The target is Multifunctional methyltransferase subunit TRM112 homolog B from Arabidopsis thaliana.

Target sequence: MRLIVHNMLSCNIKGVVNKFPLRIEAEKVTVKEVDFNPDFLRYMFAKIDWKALVDGARSMEYTELPDNAPDTTTLESDETFLRKFHHALLELHLEEGSLVCPETGRKFSVSKGIPNMLLHEDEV

Starting nanobody binder, numbered sequentially along the chain: QLQLVESGGGLVQAGGSLRLSCTASGSPLAMGWFRQGPGKEREFVAYILVLIGETYYADSVKGRFTISRDNAKNTLYLQMNSLKSEDTAVYYCAASSRFKGEAAVWGKGTRVTVSS

Predicted complex (target, then binder):
């Protein structure tokens, strides 16, 4: 599971208010290279939750992202930042672990890089 | 709003092939196929991360099924080869088009029946 996917996932238990982000308990993380595309990264920056990305990256032992989302000038001109953002968003890969509901503590497995979230469509 | 329409299900003999289609009305970031067999829980089949083209498969379908996408038609495909009776299920398309924890959207499903 890449962090771009993690940023799209939430707890689907009916009645849960604090659904997002899911907490990551990492057991196995790999790096899978993706071609660098700065225009894509600028597009994605406006759509993602920055704090969820930073917290997710830290859970996978990547600490190079700034705690606060940078301004658009940095996004347009700082290639070093864009490469760190690229690495966290796209290249970190959770192979084995768990996603944990922040409110209920319910665990959803990640096995062979696949999150077990789609088995938990709104059942409640 | 994202909507998904599946097609291509039907009756096929064991060893045969089918291709499922799923047309999206929006711009999904991730798409996949899931199935629910008789008396079974819904299970993962295949998944594509649209933006980087990365694919994942369940072990039970690896080497037999291929997920692909036609970006021009905004259509997801599942090519199913060497079909077995165990592949009999309702096949669902699912997609995510939003960040910050919005739920995935599901199609209504298409039935695949594999006869011996």
């Amino acid at each position: 599971m890449r962090l771009i996917v993690h940023n799209m996932l939430s707890c689907n238990i009916k009645g849960v208010v604090n659904k997002f982000p899911l907490r990551i308990e990492a057991e196995k993380v790999t790096v899978k290279e993706v071609d660098f595309n700065p225009d894509f990264l600028r597009y994605m920056f406006a759509k993602i939750d920055w704090k969820a990305l930073v917290d997710g990256a830290r859970s996978m032992e990547y600490t190079e992202l700034p705690d606060n989302a940078p301004d658009t000038t940095t996004l347009e001109s700082d290639e070093t930042f864009l490469r760190k953002f690229h690495h966290a968003l796209l290249e970190l890969h959770l192979e084995e672990g768990s996603l944990v509901c922040p409110e209920t503590g319910r665990k959803f497995s990640v096995s062979k890089g696949i999150p077990n979230m789609l088995l938990h469509e709104d059942e409640v | 709003q994202l909507q998904l329409v599946e097609s291509g299900g039907g009756l096929v003999q064991a060893g045969g092939s089918l291709r499922l289609s799923c047309t999206a009305s929006g711009s999904p970031l991730a798409m996949g196929w899931f199935r629910q067999g008789p008396g079974k829980e819904r299970e993962f089949v295949a998944y594509i991360l649209v933006l980087i083209g990365e694919t994942y498969y369940a072990d039970s379908v690896k080497g037999r099924f291929t997920i692909s996408r036609d970006n021009a038609k905004n259509t997801l495909y599942l090519q199913m080869n060497s079909l077995k009776s165990e592949d009999t299920a309702v096949y669902y398309c699912a997609a995510s088009s939003r960040f910050k924890g919005e739920a995935a959207v599901w199609g209504k499903g298409t039935r695949v029946t594999v006869s011996s």

All structures and binding effects here are inferred by computation, not measured.

Problem. Relative to the starting parent sequence, is the L51P/I52L/K100S variant predicted to bind more tightly or more loosely?

Solution. More loosely. In the parent, binder L51 lies against target F40 and binder I52 against target R2. Binder K100 touches target F20 and D49 and forms a backbone-to-backbone hydrogen bond with target N7. The variant cannot be placed reliably, and no single substitution can be blamed.

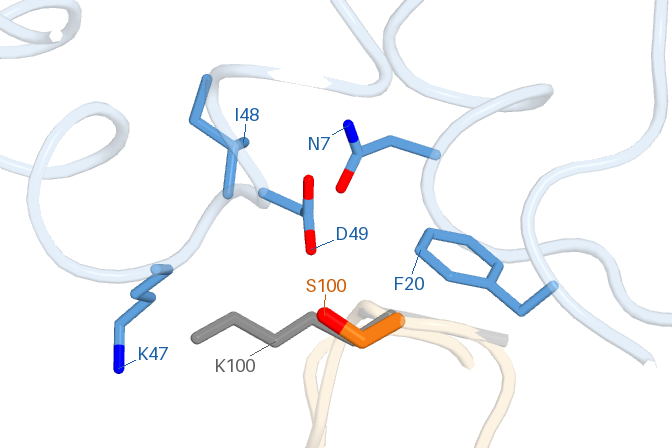
Binder K100S near target N7, F20 and D49, with the old side chain gray, the new one orange and target residues blue. Throughout, dashed lines are the polar contacts of just the one model drawn; some don't hold up in repeat predictions, and the text doesn't count them.

Problem. Suppose Y47K, L51I and I52W were present. Would the nanobody become a poorer binder?

Solution. Yes, a far poorer one by prediction. Parent Y47 grazes target V5, while binder L51 and I52 meet target F40 and R2. A new charge, altered branching and a bulky ring could each disturb this surface, but no dependable pose emerges to distinguish them.

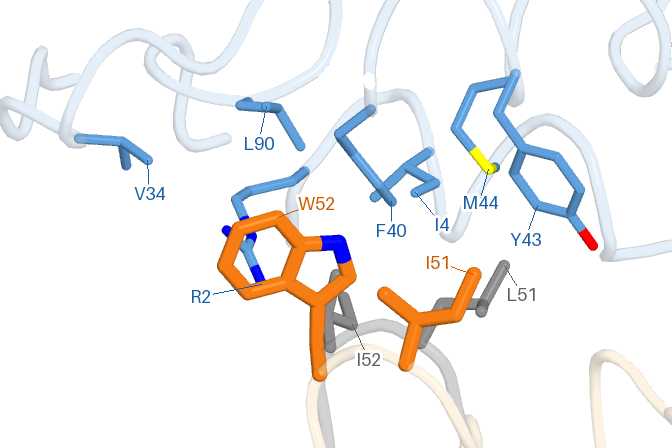
Binder I52W and L51I near target R2, V34 and F40, with the old binder overlaid on the new pose.

Problem. How does Y47I/F99K stack up against the parent sequence on predicted binding?

Solution. Far behind it. Binder F99 nestles among target I4, N7, M8, M44, K47 and I48. Lysine plausibly suits this largely nonpolar pocket badly, although the variant's placement is uncertain and the binder also loses its Y47 ring beside target V5.

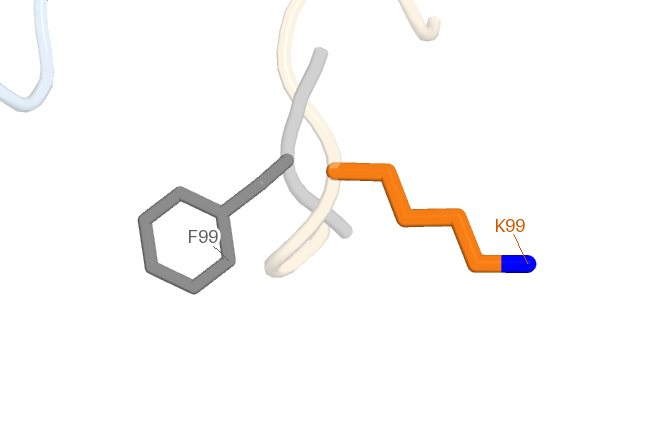
Binder F99K, with the old binder overlaid on the new pose.

Problem. Can you tell whether L29I with K100F improves or worsens modelled binding?

Solution. The pair greatly worsens it. Parent L29 rests on target M8, and parent K100 lies by target F20 and D49. A rigid ring may fit poorly where lysine can bend, but without a trustworthy pose or separate substitutions, that is conjecture.

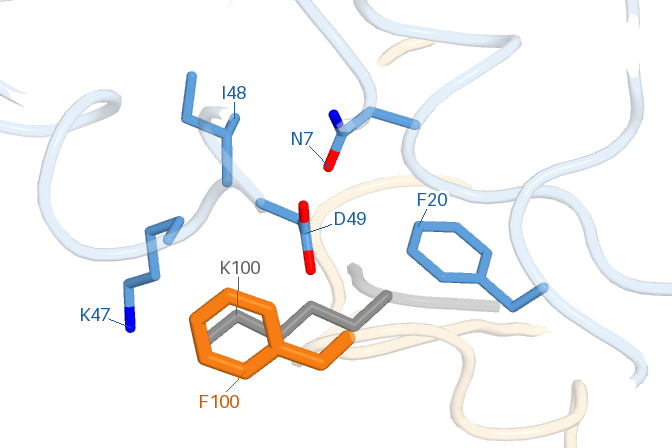
Binder K100F near target N7, F20 and D49.

Problem. Should G101A go into the affinity-maturation round?

Solution. No; it is predicted to undermine binding. The backbone of binder G101 hydrogen-bonds to target N7 and S10, whereas the alanine variant finds no convincing position. Even a methyl group may crowd this spot or disfavor a backbone shape that glycine allows.

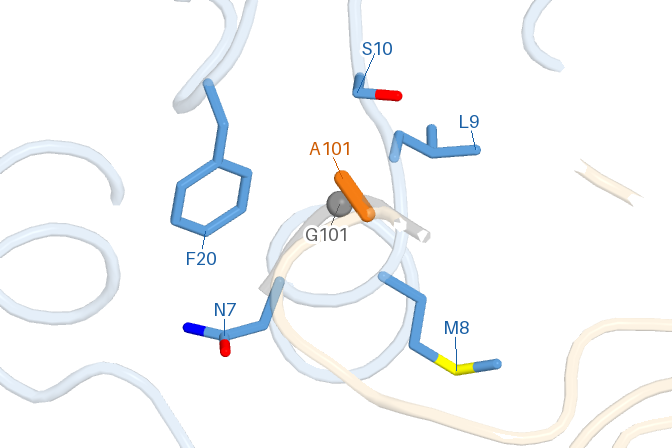
Binder G101A near target N7, M8 and S10.

Problem. Relative to the parent sequence, is L29Y expected to bind more tightly or more loosely?

Solution. More loosely. Binder L29 makes a nonpolar contact with target M8. Tyrosine may be too large or too polar there, though the variant's contacts are too uncertain to say.

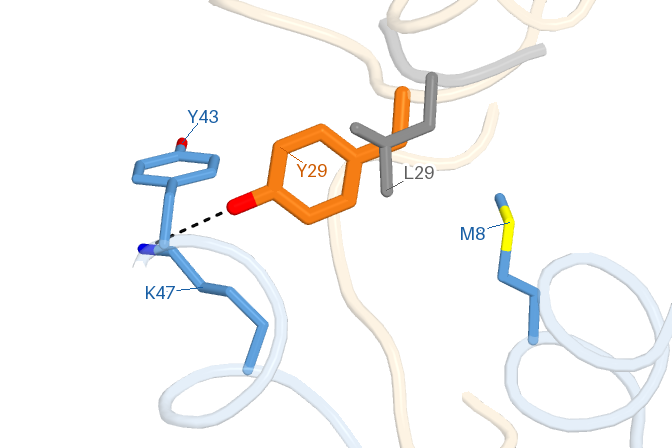
Binder L29Y near target M8, Y43 and K47.

Problem. Suppose R98G and K100F were present. Would binding suffer?

Solution. Yes, severely in the prediction, with no reliable pose. Parent R98 only brushes target M8, while parent K100 bonds to the backbone of target N7. Two badly weakened variants now share K100F, which casts suspicion on it without isolating it.

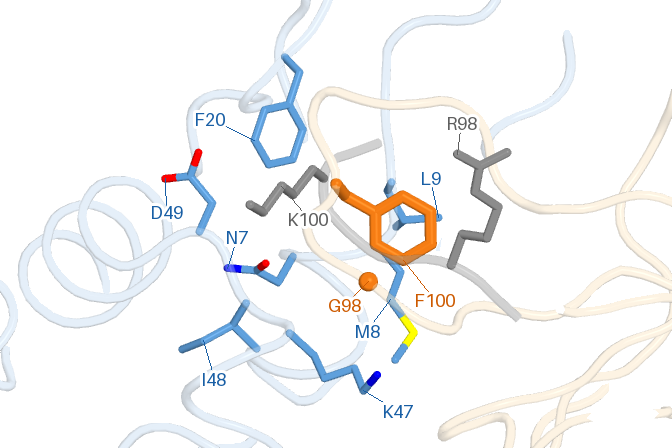
Binder K100F and R98G near target N7, M8, F20 and D49.

Problem. How does F99I compare with the parent sequence on computed binding?

Solution. It falls behind. Phenylalanine fills the pocket around target I4, M8 and M44, but isoleucine keeps no steady contact. The pose shifts: binder L29 reaches target M44 and K47, while binder R42 loses its salt bridge to target E121 and binder Y56 leaves target H93 and I114. Being nonpolar is apparently insufficient; the ring's size and shape seem to anchor the binder.

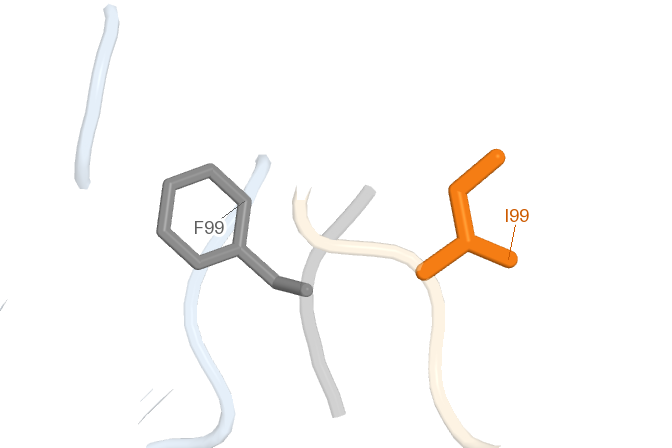
Binder F99I, with the old binder overlaid on the new pose.

Problem. Does L29I alone improve or worsen binding?

Solution. Neither; it looks neutral in the model and is not kept. Both isomers touch target M8, with some contacts reshuffled at binder I52 and Y56. This points to K100F as the likely liability in L29I/K100F.

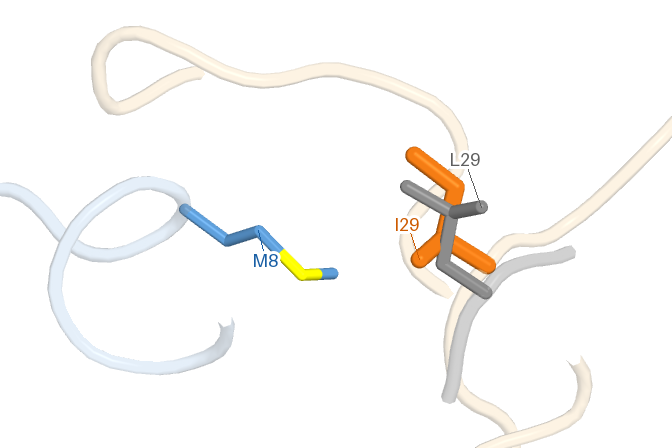
Binder L29I beside target M8.

Problem. Should R98G alone go into the affinity-maturation round?

Solution. Yes; it is predicted to boost binding and joins the parent sequence. Binder position 98 only skims target M8 before and after, so contacts do not explain the gain. Glycine might let the loop bearing binder F99 settle more comfortably. K100F evidently masked this benefit in the earlier pairing.

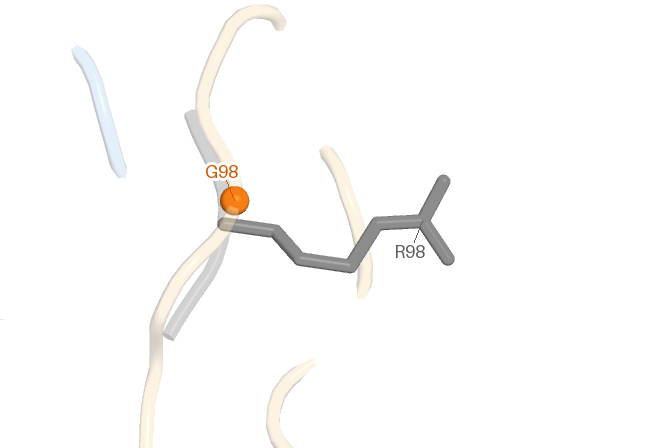
The binder's R98G substitution in close-up.

Problem. Relative to the parent sequence, now carrying R98G, is E54N/Y56Q a tighter or a looser binder?

Solution. Looser, by prediction. Binder Q56 preserves tyrosine's hydrogen bond to target H93 and its contact with target I114. Neutral binder N54, however, gives up the salt bridge to target R2. The missing charge is a likely cause, although the substitutions are not separated and other contacts move too.

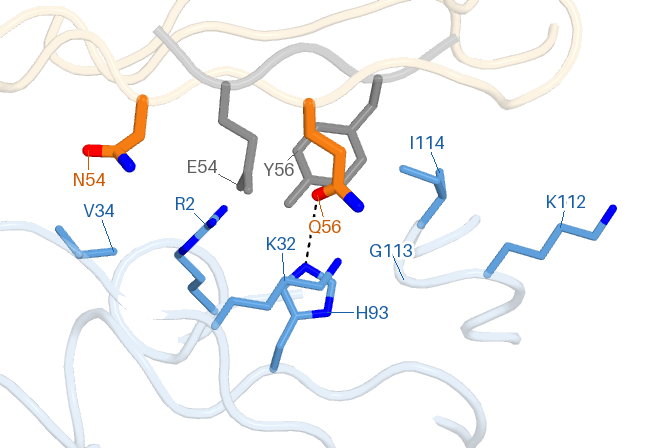
Binder Y56Q and E54N near target R2, H93 and I114.

Problem. Suppose K100G were present. Would the nanobody become a poorer binder?

Solution. No, it is modelled as about as good, and the parent stays unchanged. Glycine loses the contacts with target F20 and D49 but retains the backbone bond to target N7. The lysine side chain therefore seems dispensable, though new contacts, including a hydrogen bond from binder Q36 to target E121, may compensate.

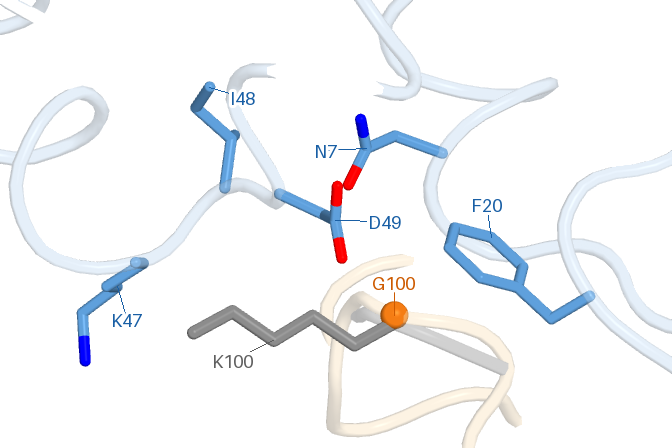
Binder K100G near target N7, F20 and D49.

Problem. How does S96K stack up against the parent sequence on predicted binding?

Solution. Ahead of it, so K96 is carried forward. Serine hardly reaches target M8, whereas lysine lies against that residue and hydrogen-bonds to its backbone. A long hydrocarbon stem ending in a hydrogen-bond donor appears to serve both purposes.

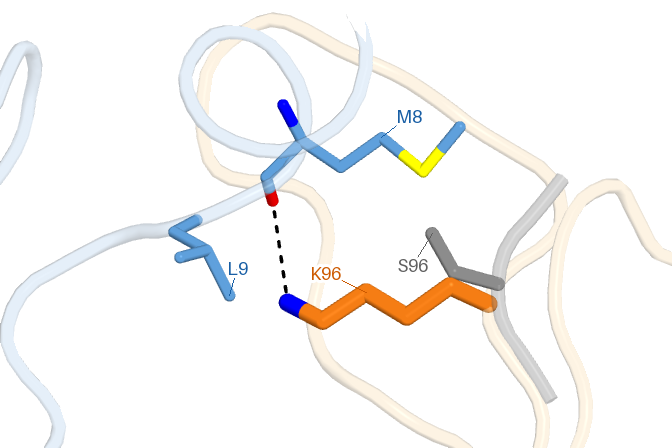
Binder S96K beside target M8 and L9.

Problem. Can you tell whether G101I with A104L improves or worsens expected binding?

Solution. The pair worsens it. Binder I101 touches target S10 but lacks glycine's backbone hydrogen bond to it, and binder L104 gains only a glancing contact with target L118. Together with G101A, this suggests that position 101 accommodates side chains poorly, although A104L may contribute.

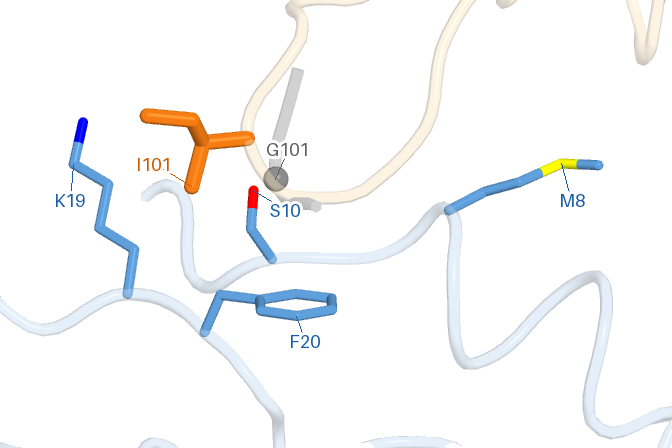
Binder G101I near target M8, S10 and F20.

Problem. Relative to the parent sequence, is L51F/I52L/K100G a tighter or a looser binder?

Solution. Neither; predicted affinity roughly matches, and the parent is retained. Binder F51 adds target I4 and L90 to the existing F40 contact. Binder L52 still meets target R2 and V34, and binder G100 keeps its bond to target N7 while shedding lysine's contacts. Touching more of the target at one position does not guarantee an overall gain.

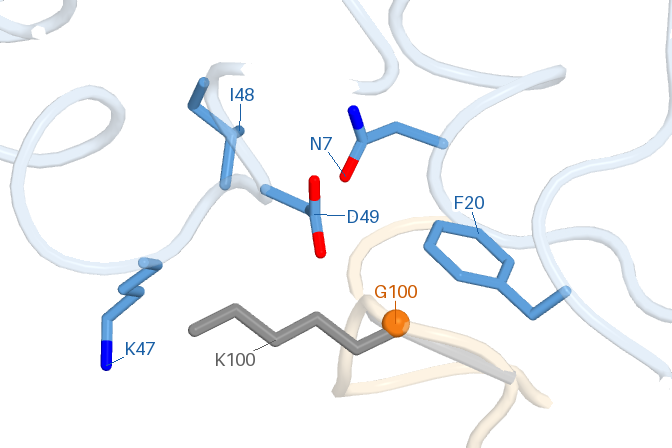
Binder K100G with target N7, F20, K47 and D49.

Problem. Suppose L49V were present. Would binding suffer?

Solution. Yes, the computed loss is large. Binder L49 sits against target V5, while the shorter valine scarcely reaches target V5 or M8. Elsewhere, binder F44 trades target I114 for H120, and binder Y56 loses its hydrogen bond to target H93. Leucine's reach seems to help seat the wider interface.

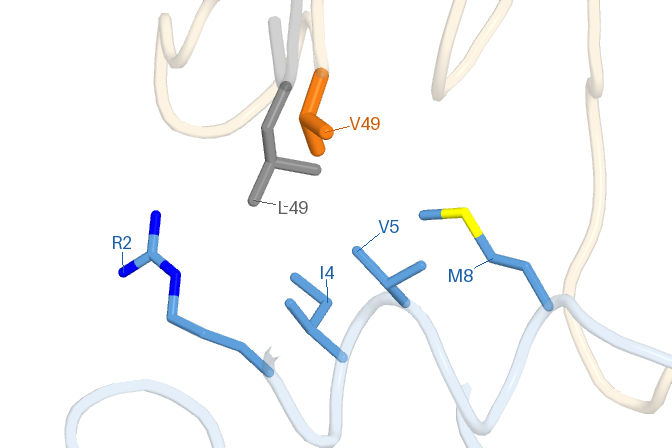
Binder L49V near target I4, V5 and M8.

Problem. How does A30L/E54D/K100G compare with the parent sequence on modelled binding?

Solution. It comes out ahead, and all three substitutions are kept. Where alanine merely grazes target M8, binder L30 engages target M8, L118 and L119. Binder D54 preserves the salt bridge to target R2, and binder G100 the backbone bond to target N7. Filling nonpolar space at position 30 is an attractive explanation, since K100G alone looked neutral, but no variant separates A30L from E54D.

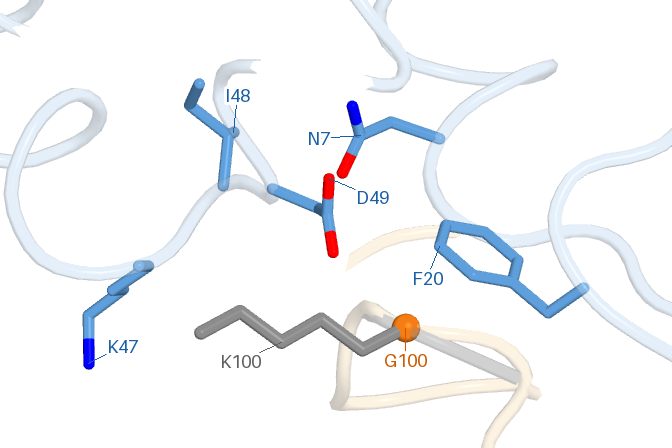
Binder K100G near target N7, F20, I48 and D49.

Problem. Does L51P with I52L improve or worsen binding in this updated parent sequence?

Solution. The pair improves predicted binding and is adopted. Binder P51 keeps the contact with target F40, while binder position 52 holds target V34 and L90 and exchanges F40 for R2. Proline may stiffen the loop helpfully, though neither substitution is isolated. The same pair fared worse alongside K100S, so either that serine or the different parent may account for the contrast.

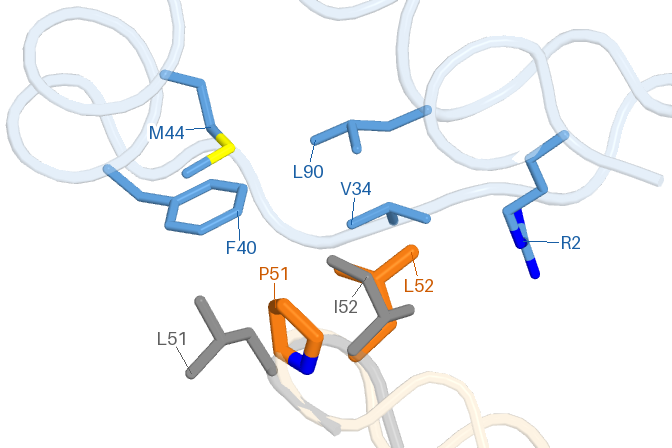
Binder I52L and L51P near target R2, V34, F40 and L90.

Problem. Should K96F go into the affinity-maturation round?

Solution. No; it is predicted to undermine binding severely. Phenylalanine touches target M8, L9 and L118, but cannot supply lysine's hydrogen bond to the M8 backbone. Binder L29 also loses target M8. The extra nonpolar contact apparently cannot make up for the missing bond and the rearranged neighbors.

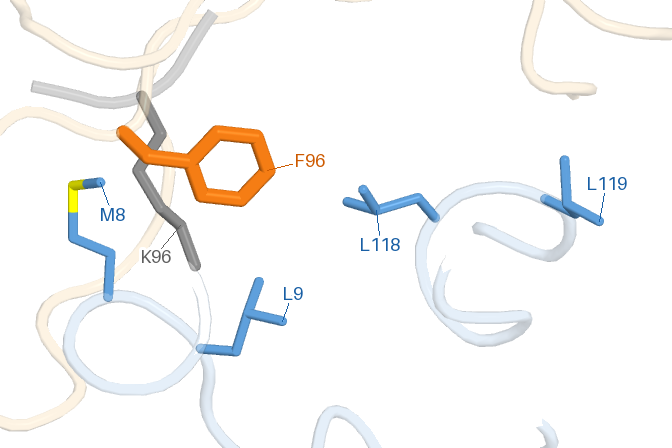
Binder K96F near target M8, L9, L118 and L119.

The best design overall carries A30L, L51P, I52L, E54D, S96K, R98G and K100G. Its interface is confidently modelled, and it is predicted to bind far better than the starting nanobody.

Final sequence: QLQLVESGGGLVQAGGSLRLSCTASGSPLLMGWFRQGPGKEREFVAYILVPLGDTYYADSVKGRFTISRDNAKNTLYLQMNSLKSEDTAVYYCAAKSGFGGEAAVWGKGTRVTVSS

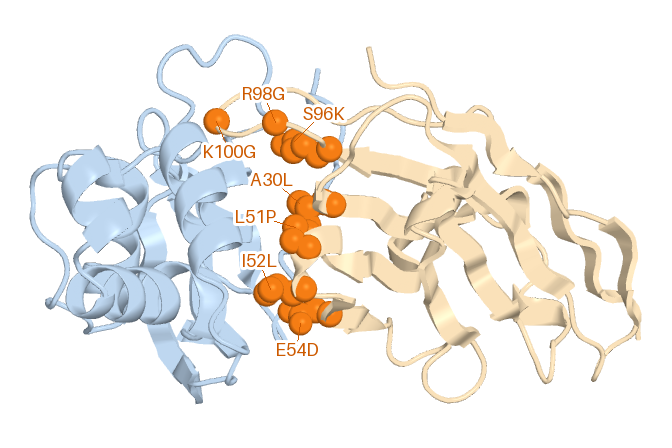
The whole final complex, with the target pale blue, the binder pale orange and side chains that differ from the start as orange spheres.

The predictions favor a binder that surrounds target I4, V5 and M8 with well-fitted nonpolar side chains. On the binder, that means phenylalanine at 99, leucine at 49, and leucine or isoleucine at 29. Leucine at 30 probably helps by spanning target M8, L118 and L119. Binder P51 and L52 together suit the patch formed by target V34, F40 and L90 in the final background.

Around this core, the favored designs keep specific polar links: binder K96 to the backbone of target M8, an acidic binder residue at 54 to target R2, binder Y56 to target H93, and the backbone of binder position 100 to target N7. They favor glycine at binder 98 and 101, and accept glycine or lysine at 100.

The predictions argue against shortening binder L49, removing the F99 ring, placing tyrosine at 29 or phenylalanine at 96, or adding a side chain at 101. Phenylalanine at 100 and a neutral residue at 54 also look unfavorable, although that evidence comes only from combined substitutions.